# Fitting a nanobody to a charged helical surface

A helical surface rich in charged side chains poses an awkward chemical problem. Its charges are already well solvated, so a binder must repay the cost of displacing water with well-placed polar partners or by covering the nonpolar groups between them. The target here was a gas vesicle protein from Streptomyces, possibly a single domain of it, and the binder was a 120-residue nanobody.

Target sequence: MIGFVGWVLRRVVAEAERVYYDPATVQGELKALEEQLTSGLVDEAEFDRREDELLDRLAEVRRRNDGNGTA

Starting nanobody: QVQLQESGGGLVQPGGSLRLSCAASGSTDRIKIMGWYRQDPGKGRELVALITRRGVPDYAGSVKGRFTISRDNAKNTVYLEMSSLKPEDTAVYYCNADTLESAGILEDFWGQGTQVTVSS

Backbone model:
């Protein structure tokens, strides 16, 4: 019965997408990155690079959540 | 504190073009994301475009292909080039700047708005 397995997989995928596009998830990663900087695990150049990656993701999250065009 | 000053709005015919500018001043070193929102009378604000510190743009579907956002980090200024304007683009356009004062804390700053009117 393929329908039950498909239903379960769709629910798992939907939950993963909800967590991924939650702004709190990106903010938590920014907090973790700041802690790595203050503990000396990354230097300022690496922090800036990884911060920019997270900021690009945050902008995408905002557009997906706030940009309600014809999509 | 961040202050935002919009300019470049006005009246234009359908099919016309406008360029909006938003100059940021004050504590600008912490600005991470800038963007444009617009508001029709009686509606909430709608995202138009965002641009990140490194210049990666993102657009609402209704304006993609017609509007271009760009950023001059040396001047702390963001631009919105609007072309192929339609009457439904009529709105007050607001500049927005987001700062990350520390990890997990976002602080939004808004301009006063500039009117764009597209009408024959």
């Amino acid at each position: 019965m393929i329908g039950f397995v498909g239903w379960v997989l769709r629910r798992v995928v939907a939950e993963a997408e909800r967590v991924y596009y939650d702004p709190a998830t990106v903010q938590g990663e920014l907090k973790a990155l700041e802690e790595q900087l203050t503990s000396g695990l990354v230097d300022e150049a690496e922090f800036d690079r990884r911060e920019d990656e997270l900021l690009d993701r945050l902008a995408e999250v905002r557009r997906r959540n706030d940009g309600n065009g014809t999509a | 504190q961040v202050q935002l000053q919009e300019s470049g709005g006005g009246l234009v015919q359908p099919g016309g073009s406008l360029r909006l500018s938003c100059a940021a001043s004050g504590s600008t070193d912490r600005i991470k994301i800038m963007g444009w929102y617009r508001q029709d009378p009686g509606k909430g604000r709608e995202l138009v475009a965002l641009i990140t510190r490194r210049g990666v743009p993102d657009y609402a579907g209704s304006v993609k292909g017609r509007f271009t956002i760009s950023r001059d980090n040396a001047k702390n200024t963001v631009y919105l080039e609007m072309s192929s304007l339609k009457p439904e683009d009529t709105a007050v356009y607001y500049c927005n700047a987001d700062t990350l004062e520390s990890a997990g804390i976002l602080e939004d700053f808004w301009g006063q708005g500039t009117q764009v009117t597209v009408s024959s």

Nothing was tested at the bench, so all structures and effects on binding are computed predictions. Residues are numbered sequentially along each chain, without an antibody numbering scheme. Each trial was compared with the current lead, initially the starting nanobody, which had no reliably modelled binding position.

## Trial 1: S102D

S102D, in the binder's CDR3 loop, left computed binding about the same. Aspartate added a negative charge, but neither version settled convincingly on the target, and the change was dropped.

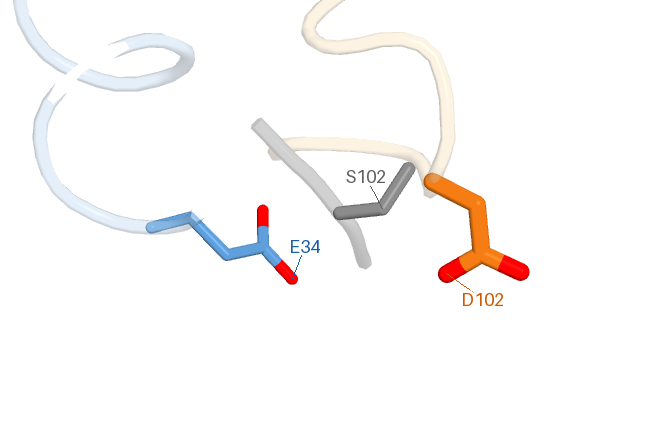
S102D near target E34, with the old side chain gray, the new one orange and target residues blue. The close-ups each come from a single predicted structure, whose polar contacts are dashed; the discussion ignores those that don't recur across predictions.

## Trial 2: L50I

L50I, in CDR2, also came out level in the prediction. Moving the branch of this hydrophobic side chain left the complex unresolved, and leucine stayed.

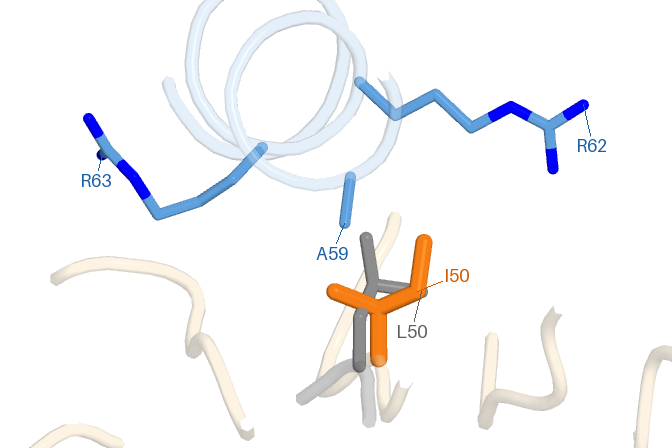
L50I with target A59, R62 and R63.

## Trial 3: T52P, Y59D and G104T

Together, T52P and Y59D in CDR2 and G104T in CDR3 gave a predicted loss. Proline and threonine restrict the backbone, and aspartate replaced an aromatic ring with a charge. With no dependable complex before or after, contacts could not explain the result.

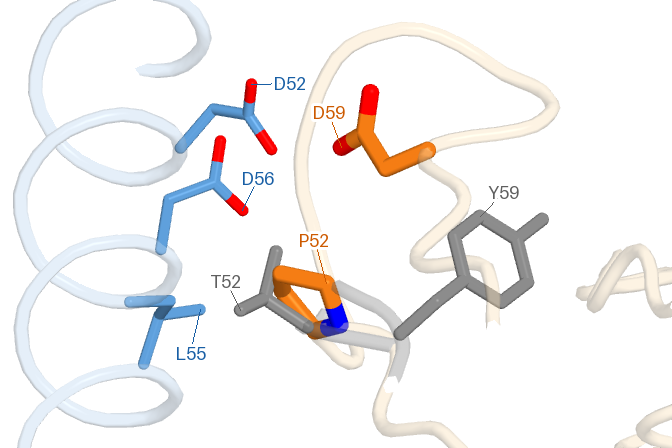
T52P and Y59D with target D52, L55 and D56, the old binder laid onto the new pose.

## Trial 4: S102G

With S102G, computed binding went up, and this variant became the current lead. A credible complex emerged, although G102 itself only grazed target E34. Glycine allows backbone angles that serine disfavors, so it may have helped CDR3 lie against the target.

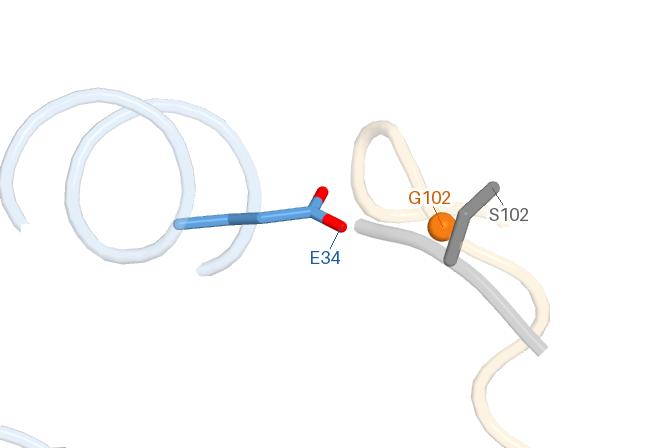
S102G beside target E34.

## Trial 5: I33V and L106F

I33V in CDR1 and L106F in CDR3 came out behind in the prediction. In the current lead, binder I33 rested on target L58 and A59, and binder L106 on target Q27 and L58. The variant had no reliable placement. Shrinking one side chain while enlarging the other may have spoiled their shared fit around that leucine.

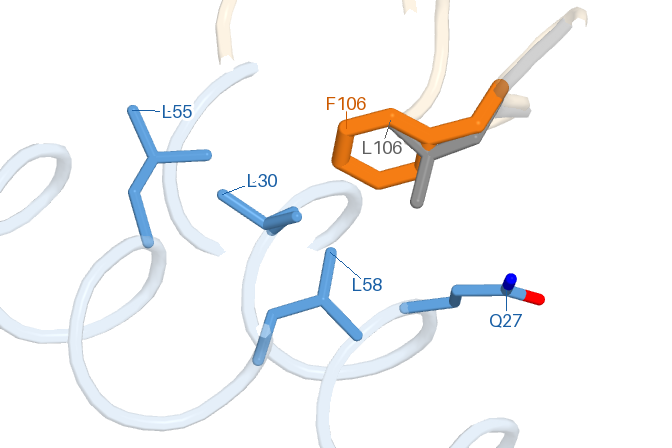
L106F with target Q27, L30, L55 and L58, the variant laid onto the earlier design's pose.

## Trial 6: G104Q

G104Q was predicted to weaken binding greatly. Binder G104 had lightly brushed target Q27, L30, K31 and E34, and with glutamine the complex was no longer well defined. So close to the helix, the change may have disturbed the loop's shape.

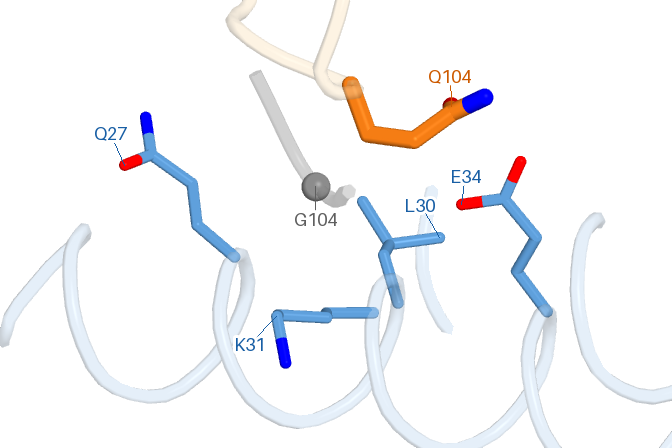
G104Q with target Q27, L30, K31 and E34, the variant laid onto the earlier design's pose.

## Trial 7: D58V and A103G

D58V in CDR2 and A103G in CDR3 brought a large predicted gain, and both were carried forward. Binder D58 had formed a salt bridge with target R63. Valine gave that up but lay against both target A59 and R63, plausibly suiting the methyl group and the arginine's hydrocarbon stem. Binder G103 lost alanine's contact with target K31 while keeping the backbone hydrogen bond to target E34.

In the framework, binder L47 gained a backbone hydrogen bond to target D66 as binder Y37 lost its hold on that residue. Binder L106 also left target Q27. Neither change was tested alone, so the credit belonged to the pair.

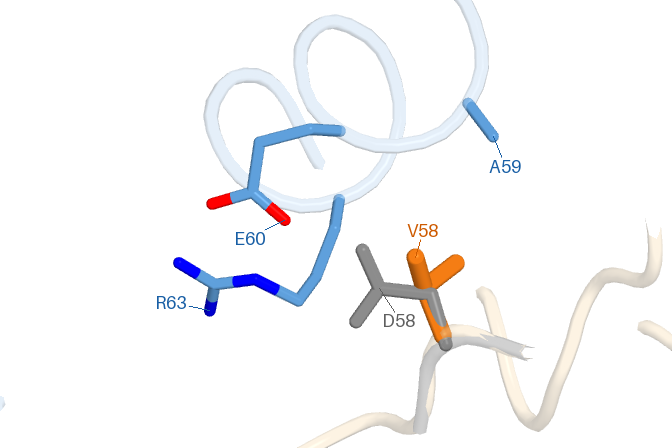
D58V with target A59, E60 and R63.

## Trial 8: T52I, G103K and L106F

Computed binding fell sharply with T52I, G103K and L106F. Binder T52 had hydrogen-bonded to target D56, whereas isoleucine, lacking a hydroxyl, leaned on target L55. Binder R54 moved its salt bridge from target D56 to D52, and binder V56 lost contact with D56 too.

Binder K103 added contact with target K31, and binder F106 spread across target L30, L55 and L58. The extra packing may not have repaid the loss around the aspartate, though no single change could be blamed.

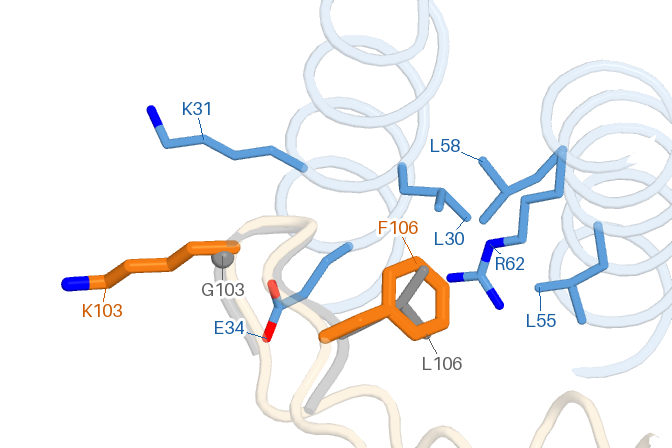
L106F and G103K with target L30, K31, E34, L55, L58 and R62.

## Trial 9: D98E, G102F and G104Y

The CDR3 changes D98E, G102F and G104Y made no clear difference to predicted binding and were not kept. Binder E98 preserved the salt bridge to target R62, while binder F102 found no steady partner. Binder Y104 lay against target K31 and E34, hydrogen-bonding to E34 and, through backbone, to target Q27. These contacts perhaps offset the lost bond from binder G103 to E34. Bulk at position 104 was thus tolerable in at least one setting.

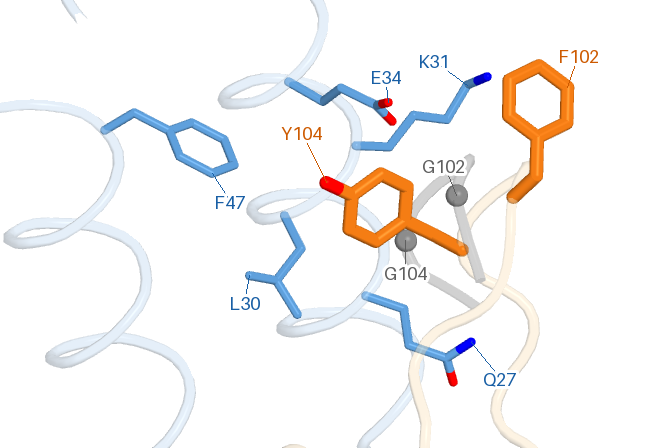
G104Y and G102F with target Q27, L30, K31, E34 and F47.

## Trial 10: T52K and V58N

T52K with V58N scored far below the current lead. Binder T52 had bonded to target D56 and binder V58 had covered target A59 and R63, but the variant could not be placed with confidence. Lysine may have been too long to replace threonine despite its complementary charge, and asparagine too polar to replace valine.

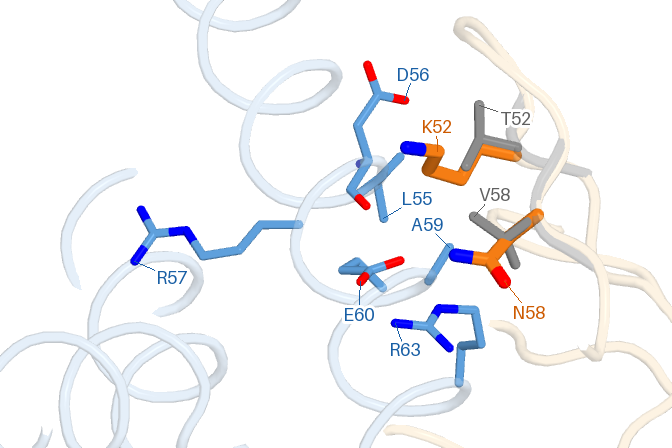
T52K and V58N with target L55, D56, A59 and R63, the variant laid onto the earlier design's pose.

## Trial 11: L50Y and L100M

A large predicted loss followed L50Y and L100M. Binder L50 had sat against target A59 and R62, and binder L100, in CDR3, against target L30. No trustworthy complex remained. Tyrosine's ring may have crowded the helix, but methionine's part could not be separated out.

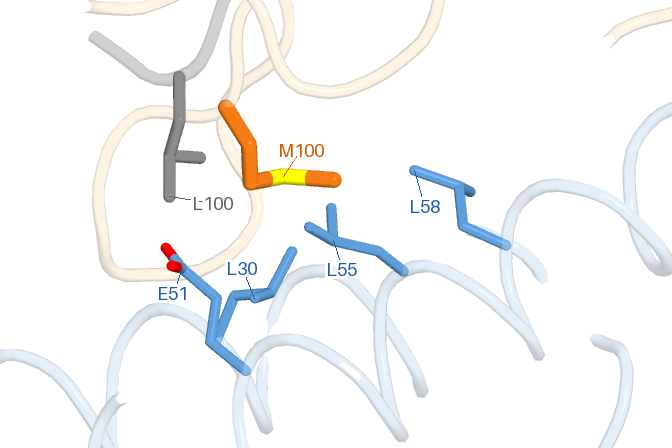
L100M with target L30, E51, L55 and L58, the variant laid onto the earlier design's pose.

## Trial 12: R53K, D98E and T99V

R53K in CDR2, with D98E and T99V in CDR3, came out ahead in the prediction, and all three entered the current lead. Binder K53 kept arginine's salt bridges to target E51 and D52, and binder E98 kept the bridge to target R62. Neither residue at binder position 99 touched the target steadily.

Binder L47 gained contact with target R62, while binder L50 and L100 loosened from target A59 and L30, respectively. These small shifts did not clearly explain the gain.

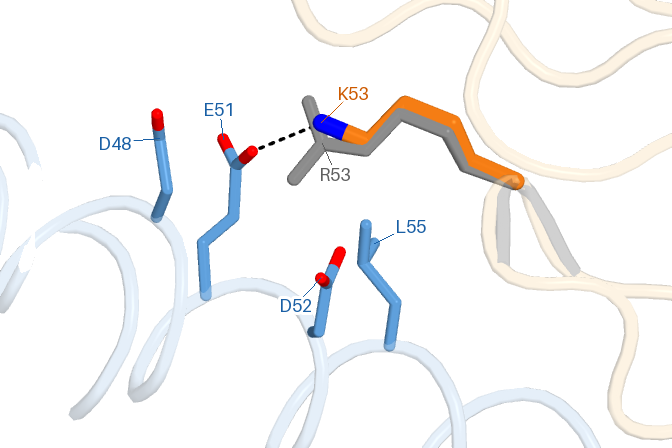
R53K with target D48, E51, D52 and L55.

## Trial 13: T52V and G102E

T52V and G102E were predicted to weaken binding. Valine, close to threonine in shape, touched target L55 and D56 but could not supply the hydrogen bond. Binder R54 again switched from target D56 to D52, and binder E102 made no lasting contact. The echo of trial 8 suggested that the hydroxyl helped organize CDR2, although a new negative charge near target E34 may also have hurt.

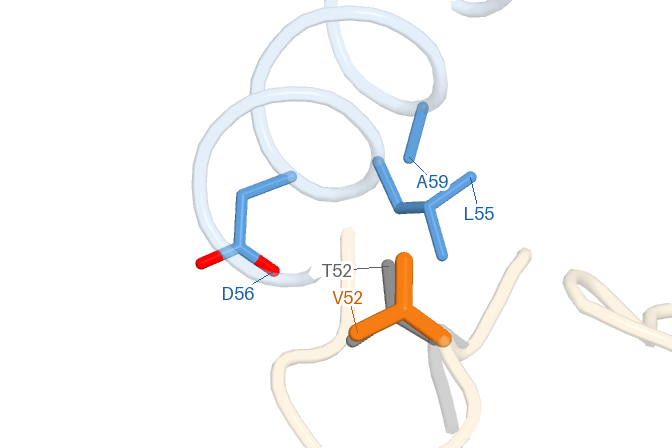
T52V with target L55, D56 and A59.

## Trial 14: L100I and L106I

Computed binding held steady with L100I and L106I, and neither was adopted. Binder I100 sat more firmly on target L30, and binder I106 reached target Q27 while retaining L58. Binder T52 lost some packing against target D56. The added contacts brought no net advantage.

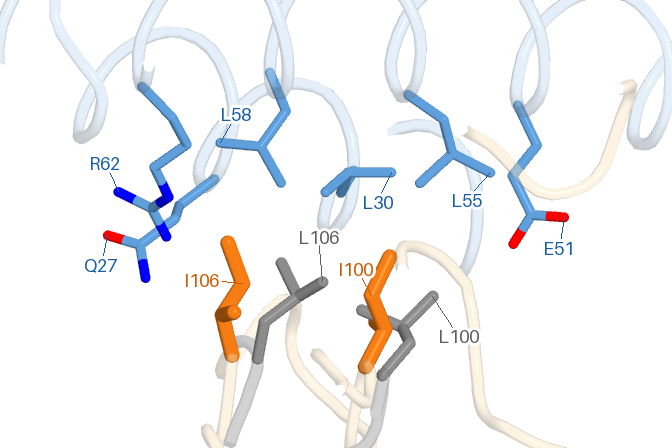
L106I and L100I with target Q27, L30, E51, L55, L58 and R62.

## Trial 15: K32M

K32M, in CDR1, scored about even with the current lead, so lysine stayed. Methionine preserved the contact with target L55 but gave up the salt bridge to target E51. Binder R30 took over that bridge, which probably cushioned the change.

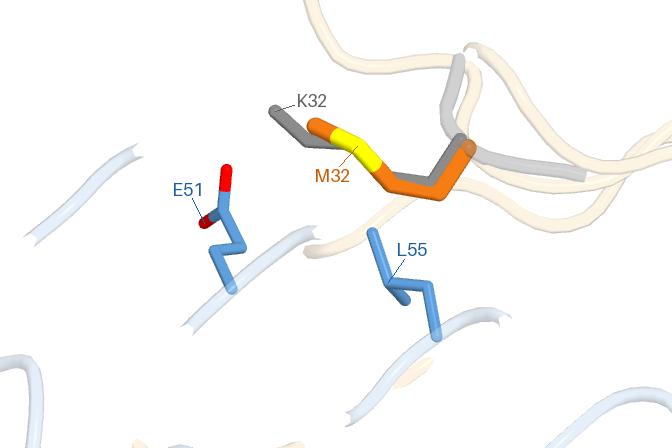
K32M with target E51 and L55.

## Trial 16: G104T

With G104T alone, computed binding went down. Threonine made no steady contact where glycine had skimmed the helix. The backbone hydrogen bond to target E34 moved from binder G103 to G102, and binder L106 came off target L58. Threonine's branching next to the backbone may have reshaped the loop.

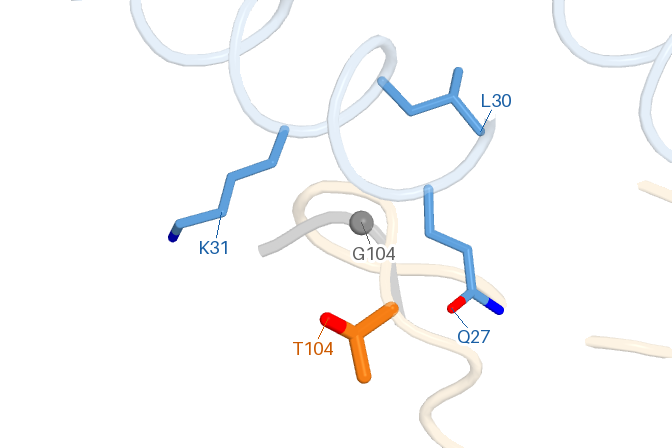
G104T with target Q27, L30 and K31.

## The resulting design

The best design overall came from trial 12 and carried R53K, D58V, D98E, T99V, S102G and A103G. It scored far above the start in the prediction, with a moderately confident interface.

Final nanobody: QVQLQESGGGLVQPGGSLRLSCAASGSTDRIKIMGWYRQDPGKGRELVALITKRGVPVYAGSVKGRFTISRDNAKNTVYLEMSSLKPEDTAVYYCNAEVLEGGGILEDFWGQGTQVTVSS

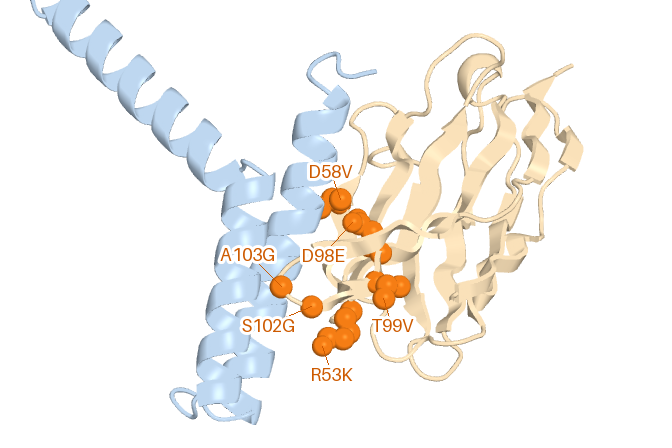
The final complex, with the target pale blue, the binder pale orange and side chains that differ from the start as orange spheres.

## What this target wants from a binder

The predictions favor positive side chains at binder positions 32, 53 and 54, facing target E51, D52 and D56, though the charge at 32 appeared replaceable. They also favor an acidic residue at binder 98, opposite target R62, and threonine at binder 52, bonding to target D56. Every replacement of that threonine fell behind, although always alongside other changes.

Among these polar contacts, the modelled interface relies on aliphatic side chains. Binder I33 and L106 cover target L58, binder L47 and L50 meet target R62, and binder V58 lies across target A59 and R63. The backbone of binder L47 also bonds to target D66.

In CDR3, the predictions favor glycines at binder 102 to 104, with the backbone reaching target E34, though a variant with aromatic residues at 102 and 104 held level. They argue against glutamine or threonine at 104 and, less directly, against aromatic rings at 50 or 106. Above all, they caution against adding packing at the expense of the polar contacts around target D56.